# Side-chain changes in a minibinder against a PIN domain protein

The target was a bacterial PIN domain-containing protein.

Target sequence: MSAIRAVLDTNIVVASQRSESPTSPNREVIKRWEAGEFVLLYSDDVLLEYIEKLIETGVGDAIVRQLISSVLGAGERVMIAFFHLRRYPSDADDIAFVLCALNGEATHLVTYDGGFSEVARDCAFTICAPLVFLTALRAHGRD

Starting minibinder: MSDREYNKIAGELFELLESSEDMLLFAKLLREFNRNAPEYSEEEFLDFFEEHFGPDVIERFRRRR

Backbone model:
């Protein structure tokens, strides 16, 4: 029964901090991470992207500090050992997330972006939206 | 430094940053440090960050431990 190891697209992280909805899938993903249900993978480039986008959206320094301190303290750092992809995502900013998932041996890359479809054919990890990811977490946790 | 030691130190240092500018600088410096020093001790890590954030942040980090 292998651990779920996931890279989260920036939009999920940002939306989780901006949403006040109790039913937000983005908020639920973060809550389940905080509960220990999966390993959150990050690289230095992914971390920088999270910080840049959180600041840009204006959620406030206290929120950014709290979230990123948690990622640093409880997430799993991935060192990028190889940088070549057979297929590249359509958006250059997405390269960092794919490299993190590959180098970190992710089980999942969680994103709303359909531009990863060509990358998915060459990768061992599942690329899926937050609702699908939550289904996987619930099924895994029943054991 | 083990991944556990790294996680604890990095998270604790980040908690002490006062501004979004410092948070961005921290992430950029972390990326730069890791590109150039694939293996490092806790003291090397703290010395690198002290150069950019000054002794007060590092002194507060050490007092919390």
């Amino acid at each position: 029964m292998s651990a779920i190891r996931a890279v989260l697209d920036t939009n999920i992280v940002v939306a989780s901090q901006r949403s006040e909805s109790p039913t937000s899938p983005n908020r639920e993903v973060i809550k389940r991470w905080e509960a220990g249900e999966f390993v959150l993978l990050y690289s230095d480039d992914v971390l920088l992207e999270y910080i840049e986008k959180l600041i840009e959206t204006g959620v406030g320094d206290a929120i950014v500090r709290q979230l990123i301190s948690s990622v640093l303290g409880a997430g799993e750092r991935v060192m990028i050992a190889f940088f070549h992809l057979r297929r590249y995502p359509s958006d250059a900013d997405d390269i960092a997330f794919v490299l993190c998932a590959l180098n970190g041996e992710a089980t999942h890359l969680v994103t709303y972006d359909g531009g990863f479809s060509e990358v998915a054919r060459d990768c061992a990890f599942t690329i899926c939206a937050p609702l699908v990811f939550l289904t996987a977490l619930r099924a895994h946790g029943r054991d | 430094m083990s991944d556990r030691e790294y996680n604890k130190i990095a998270g604790e240092l980040f908690e002490l940053l006062e501004s979004s500018e410092d948070m961005l600088l921290f992430a950029k410096l972390l990326r730069e440090f890791n590109r150039n020093a694939p293996e490092y001790s806790e003291e090397e890590f703290l010395d690198f960050f002290e150069e950019h954030f000054g002794p007060d942040v590092i002194e507060r980090f050490r007092r919390r431990r």

However plausible, all structures and binding effects described here were computed, not measured.

## The two helices and their connecting loop

Predicted binding for the variant changing arginine 31 to phenylalanine was weaker than for the starting design, the first incumbent. From the binder's second helix, Arg31 had packed against target Asp44 and formed a salt bridge with Asp45. The ring touched both carboxylates but could compensate neither charge, a likely reason for the loss.

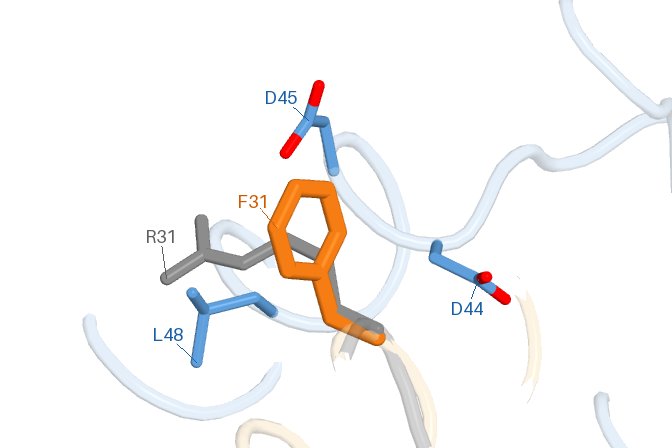
Arginine 31 to phenylalanine, with the old side chain gray, the new one orange, and target Asp44, Asp45 and Leu48 blue. These views use one predicted model apiece and draw its polar contacts as dashes; a bond that most other predictions lack is treated as absent in the text.

With leucine 17 changed to aspartate, the binder was predicted to bind far less strongly. This loop residue had made a backbone hydrogen bond to target Arg65. The variant could not be placed reliably on the target, leaving no new contacts to interpret.

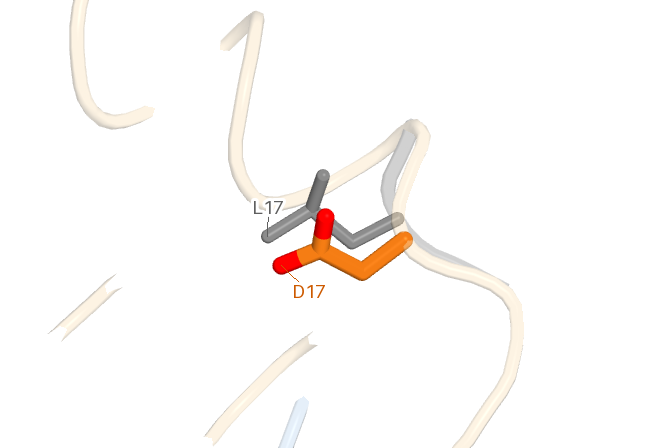
Leucine 17 to aspartate, with no target residue near enough to draw.

Computationally, the variant changing asparagine 7 to glutamine bound less favorably than the incumbent. Asn7, in the first helix, had rested on target Gly73 and hydrogen-bonded to the Gly75 backbone. The longer amide added bonds to target Tyr42 and the Leu72 backbone, but left Gly73 for Arg77. Extra hydrogen bonds apparently did not repay the altered fit.

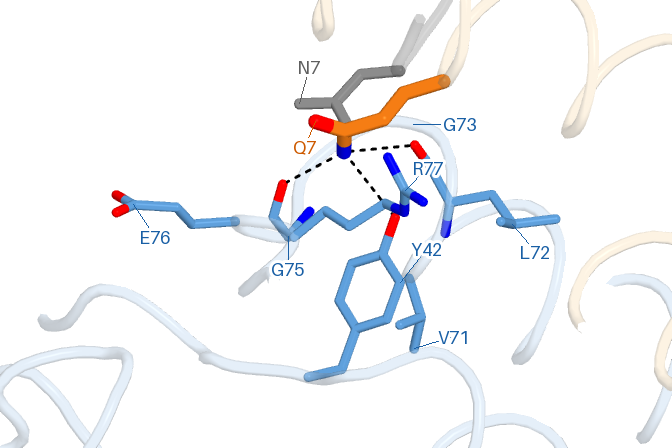
Asparagine 7 to glutamine beside target Tyr42, Leu72, Gly73, Gly75 and Arg77.

When leucine 30 was changed to valine, modelled binding stayed about the same. From the second helix, leucine had only grazed target Asp44, Leu47 and Leu72, and valine grazed Asp44 alone, so there was probably little packing to lose.

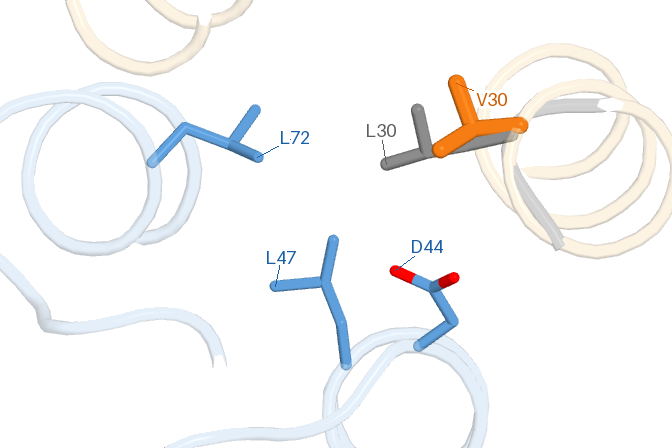
Leucine 30 to valine near target Asp44, Leu47 and Leu72.

Predicted affinity fell below the incumbent's for a variant combining glutamate 18 to asparagine, serine 20 to valine, lysine 28 to arginine and leucine 30 to methionine. In the second helix, Val20 reached target Asp61 and Arg28 paired with target Glu52, while binder Met23 lost its contact with Asp61. Binder positions 18 and 30 stayed marginal. No single change could be blamed.

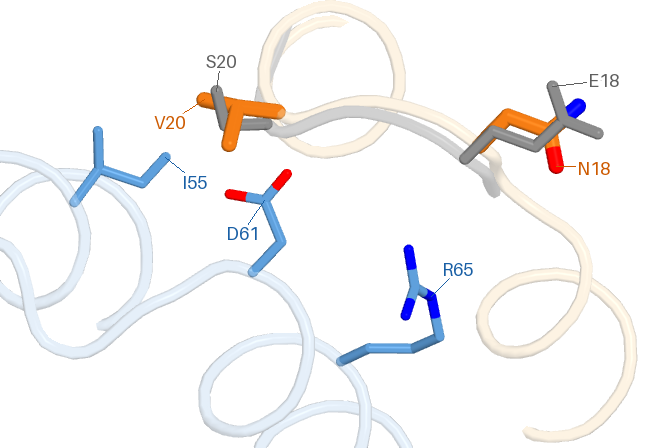
Serine 20 to valine and glutamate 18 to asparagine, with target Ile55, Asp61 and Arg65.

## The first helix and the loop beside target Arg65

With glutamate 15 changed to alanine, the binder was expected to bind more strongly, and this variant became the incumbent. Ala15, in the first helix, kept the backbone hydrogen bond to target Ser69 but gave up packing against it. Binder Asp3 also lost its salt bridge to target Arg77, so the contacts did not explain the gain.

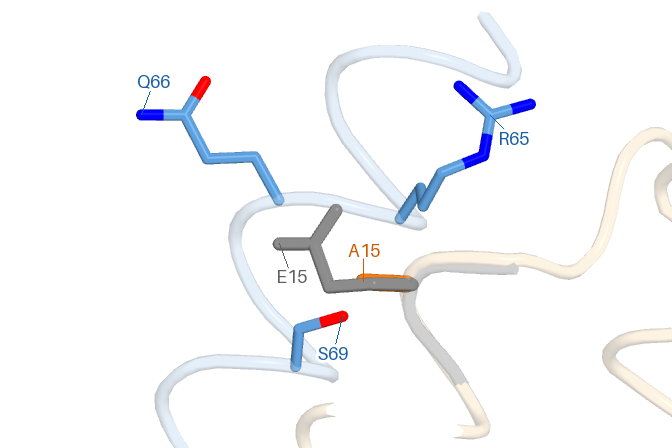
Glutamate 15 to alanine near target Arg65, Gln66 and Ser69.

In the computation, the variant changing asparagine 7 to lysine bound comparably to the incumbent and was not kept. Lysine stayed against target Gly73 without bonding to Gly75, while binder Tyr6 gained a hydrogen bond to target Tyr42. The Gly75 bond therefore seemed replaceable.

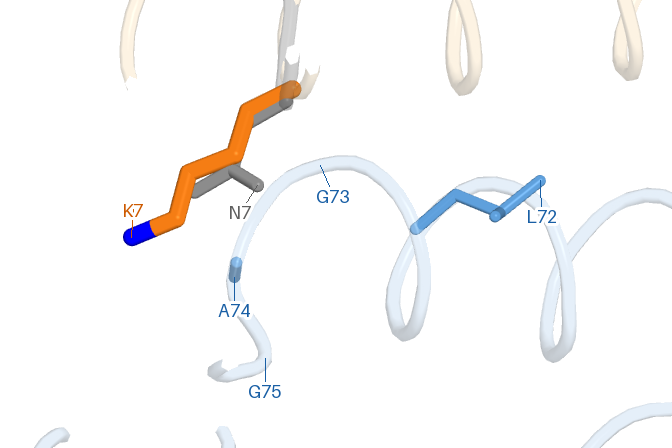
Asparagine 7 to lysine beside target Leu72, Gly73 and Gly75.

Changing leucine 17 to arginine weakened predicted binding, although the backbone bond to target Arg65 survived. Since both charges had now fared poorly here, the hydrophobic leucine may have served to hold the binder's own loop in shape.

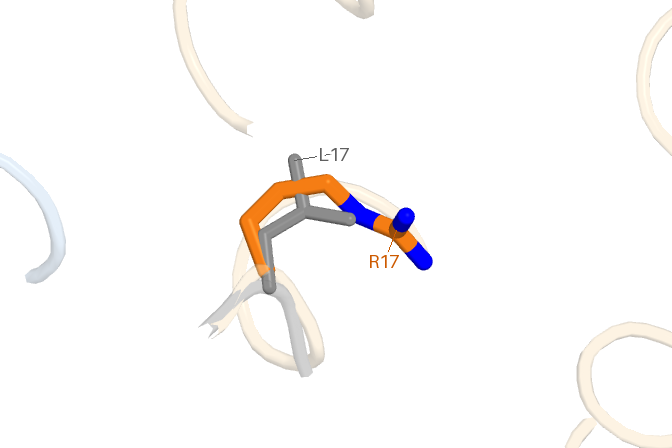
Leucine 17 to arginine, with no target residue within drawing distance.

Computed affinity for the glutamate 18 to methionine variant was lower than for the incumbent. Both loop residues merely brushed target Asp61 and Arg65. Direct contacts offered little explanation, though a longer-range attraction between the glutamate and that arginine may have been lost.

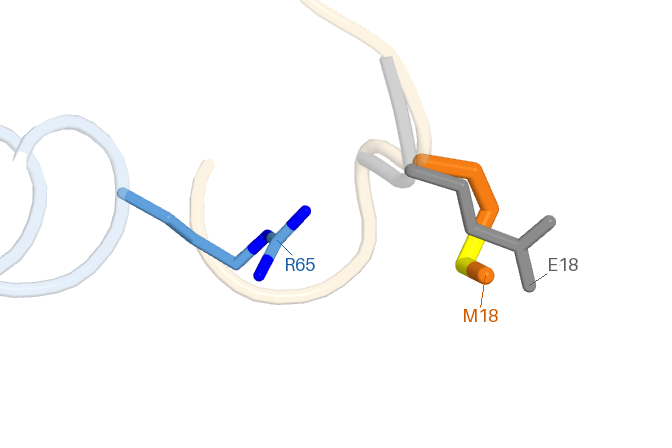
Glutamate 18 to methionine near target Arg65.

## The helix faces around target Asp44 and Arg77

With asparagine 34 changed to leucine, the binder was predicted to bind about as strongly as before. Asn34, in the second helix, had hydrogen-bonded to target Asp44 and Arg77 and touched Met79, whereas leucine simply lay against Arg77. New salt bridges from binder Arg35 to target Asp44 and Asp45 may have compensated. The incumbent stood.

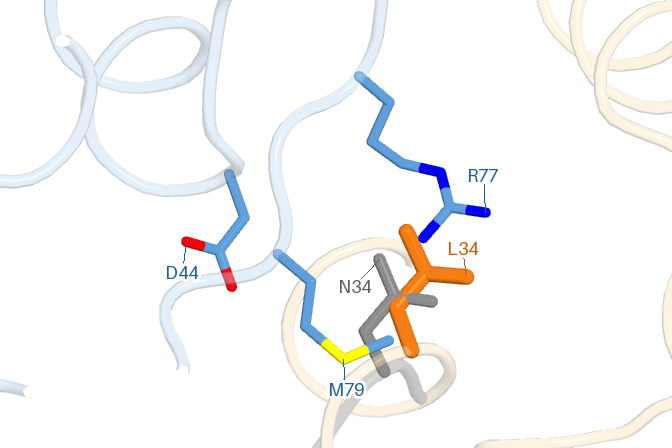
Asparagine 34 to leucine among target Asp44, Arg77 and Met79.

Computationally, a variant combining asparagine 7 to tryptophan, phenylalanine 14 to asparagine, alanine 27 to glutamate and arginine 31 to tyrosine bound far less favorably, and no dependable complex emerged. Binder Phe14 had nestled among target Ile51, Arg65, Ile68, Ser69 and Leu72, and binder Ala27 against target Leu48. Polar replacements would plausibly suit this largely hydrophobic surface badly, but their effects could not be separated from the other changes.

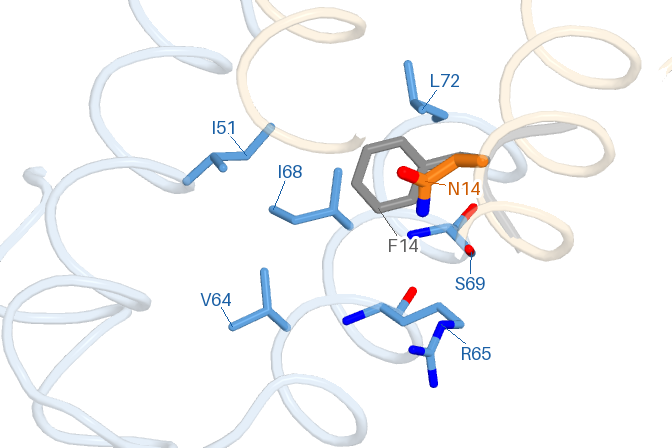
Phenylalanine 14 to asparagine, overlaid on the earlier design's pose, with target Ile51, Arg65, Ile68 and Leu72.

When asparagine 7 was changed to tyrosine, modelled binding weakened greatly. The residue left target Gly73 and Gly75 to lie against Glu76 and Arg77, bonding to the latter's backbone. Binder Asn34 and Tyr40 both lost their hydrogen bonds to that arginine, suggesting that the ring had disturbed its neighbors.

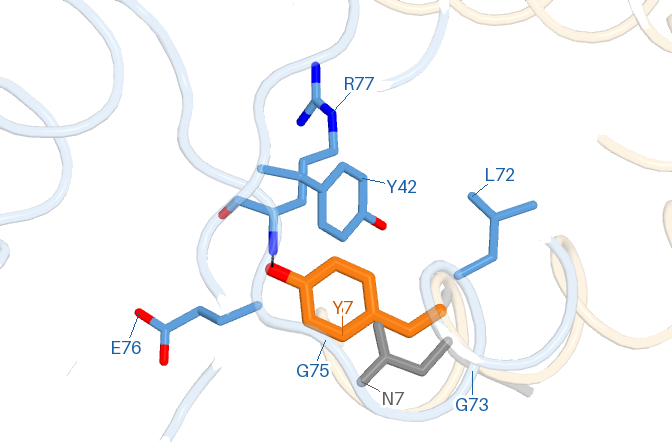
Asparagine 7 to tyrosine beside target Gly73, Gly75, Glu76 and Arg77.

Predicted binding for the asparagine 7 to threonine variant was weaker than for the incumbent. Threonine also traded target Gly73 and Gly75 for Arg77, which lost its bond to binder Tyr40. Glutamine, tyrosine and threonine had all shifted toward Arg77 while the tolerated lysine had not, so placement appeared to matter more than size.

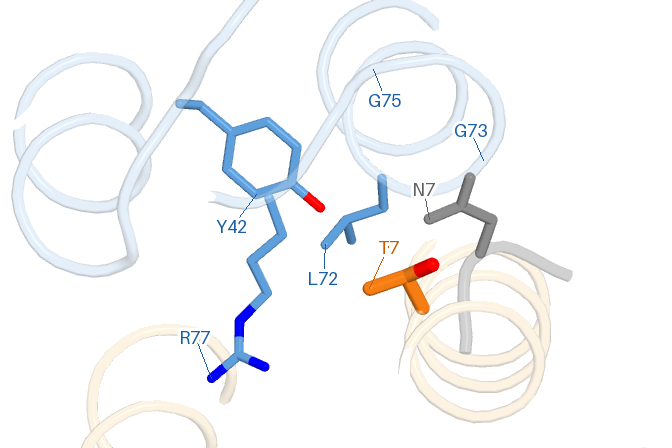
Asparagine 7 to threonine near target Gly73, Gly75 and Arg77.

With leucine 30 changed to lysine, the binder was expected to bind much less strongly. Lysine gained a salt bridge to target Asp44 and contact with Leu72, but brought its positive charge close to Arg77. Binder Asn7 also lost hold of target Gly73 and Gly75. Given that valine had been tolerated, repulsion and partial burial of a charge were likely causes.

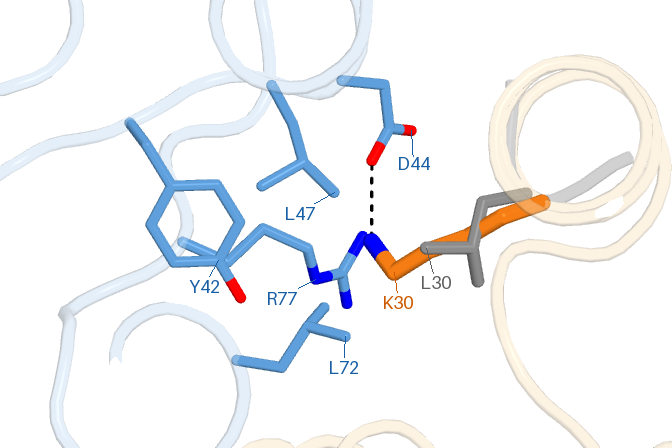
Leucine 30 to lysine among target Asp44, Leu72 and Arg77.

In the model, the variant changing lysine 28 to valine bound comparably to the incumbent, which was retained. Either residue packed from the second helix against target Leu48, a contact that apparently needed no charge.

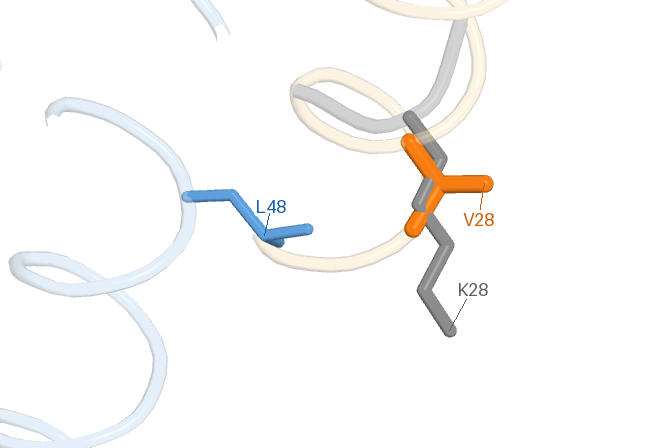
Lysine 28 to valine beside target Leu48.

Changing asparagine 34 to glycine improved predicted binding and gave a new incumbent. Glycine surrendered the hydrogen bonds to target Asp44 and Arg77, and only skimmed Arg77 and Met79. Meanwhile binder Leu30 settled against target Arg77, and binder Tyr6 bonded to target Tyr42. Removing the side chain may have allowed a closer fit than either asparagine or leucine permitted.

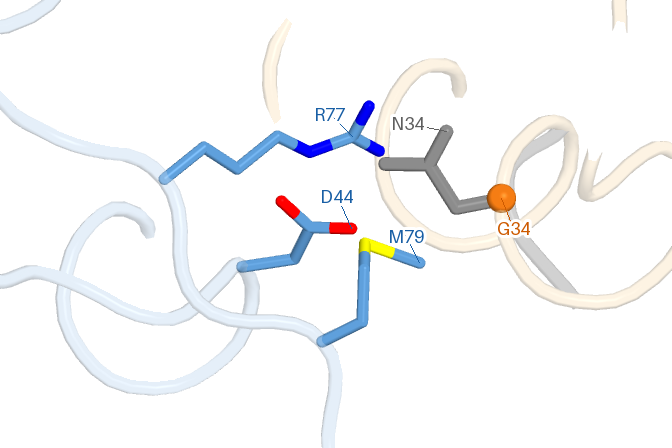
Asparagine 34 to glycine near target Asp44, Arg77 and Met79.

## The surfaces near target Ile55 and Ser69, and the binder's tail

Computed affinity was higher than the incumbent's for a variant combining asparagine 7 to lysine, glycine 11 to alanine, serine 20 to proline and leucine 24 to isoleucine, and all four were carried forward. In the first helix, Lys7 kept only the packing against target Gly73. Gly11 had hardly met the target, whereas Ala11 packed against target Ser69 and Leu72 and made a backbone hydrogen bond to Ser69.

In the second helix, Pro20 kept target Ile55 and added Asp61, while Ile24 kept target Ile55 but lost Ile51 and Glu52. Alanine generally stabilizes helices better than glycine, and proline suits a helix's start, but neither was tested alone.

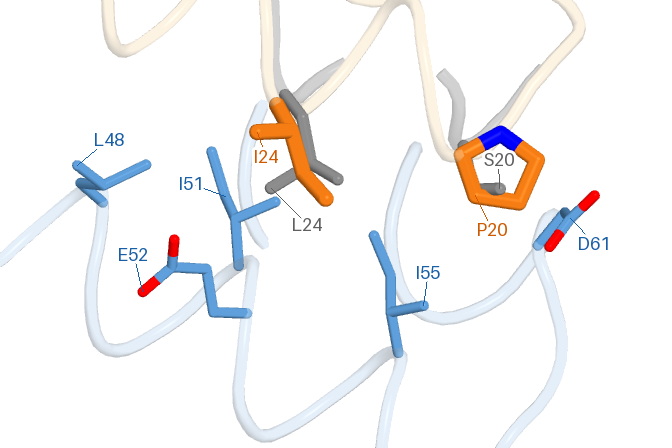
Leucine 24 to isoleucine and serine 20 to proline, with target Ile51, Glu52, Ile55 and Asp61.

With its own arginine 65 changed to glutamine, the binder was predicted to bind more strongly, and the change was kept. This terminal position made no lasting contact with the target in either form, leaving the gain unexplained.

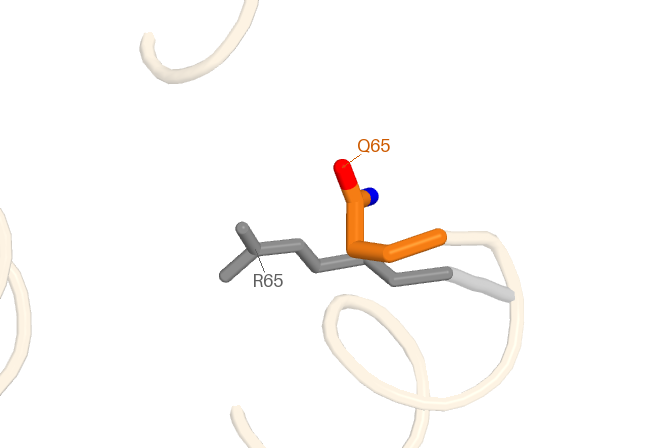
Binder arginine 65 to glutamine, with no target residue close enough to show.

Computationally, the variant returning alanine 15 to glutamate bound comparably to the incumbent, so alanine stayed. Glutamate packed against target Ser69 in place of the backbone hydrogen bond. Alanine's earlier advantage may thus have depended on the surrounding sequence.

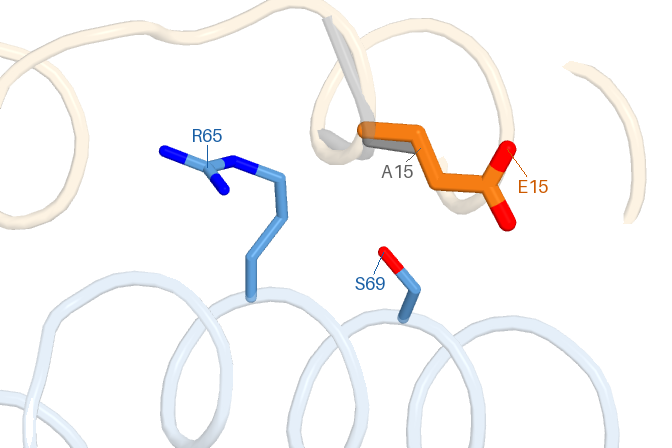
Alanine 15 to glutamate near target Arg65 and Ser69.

## The interface as a whole

The best design carried Lys7, Ala11, Ala15, Pro20, Ile24, Gly34 and Gln65. It had a confidently modelled interface and was predicted to bind far better than the starting design.

Final sequence: MSDREYKKIAAELFALLESPEDMILFAKLLREFGRNAPEYSEEEFLDFFEEHFGPDVIERFRRRQ

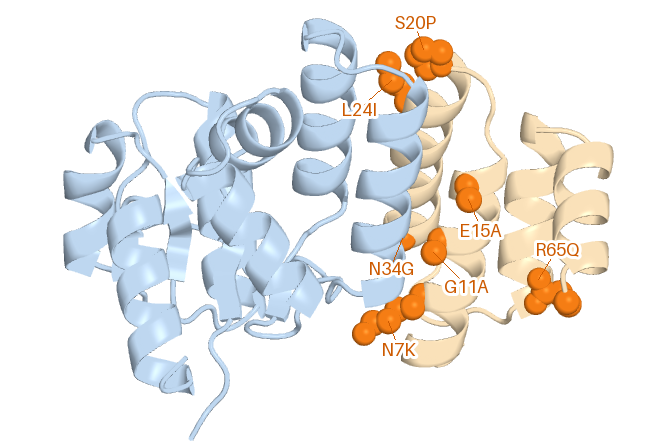
The final complex, with the target pale blue, the binder pale orange and side chains differing from the start as orange spheres.

The predictions favored a nonpolar center, with binder Phe14 against target Ile51, Ile68 and Leu72. Small alanines at binder positions 10, 11 and 27 met target Leu72 or Leu48, while binder Pro20, Met23 and Ile24 covered the target surface around Ile55 and Val64. Polar contacts flanked this center: binder Arg31 supplied a positive charge for target Asp45, and binder Tyr6 and Tyr40 hydrogen-bonded to target Tyr42 and Arg77, respectively.

Elsewhere in the binder, the models preferred leucine at 17, glutamate at 18, a nonpolar residue such as leucine or valine at 30, glycine at 34, and asparagine or lysine at 7, resting on target Gly73. They disfavored charge at binder position 17, a positive charge at 30, an aromatic ring at 31, and side chains at 7 that strayed onto target Arg77.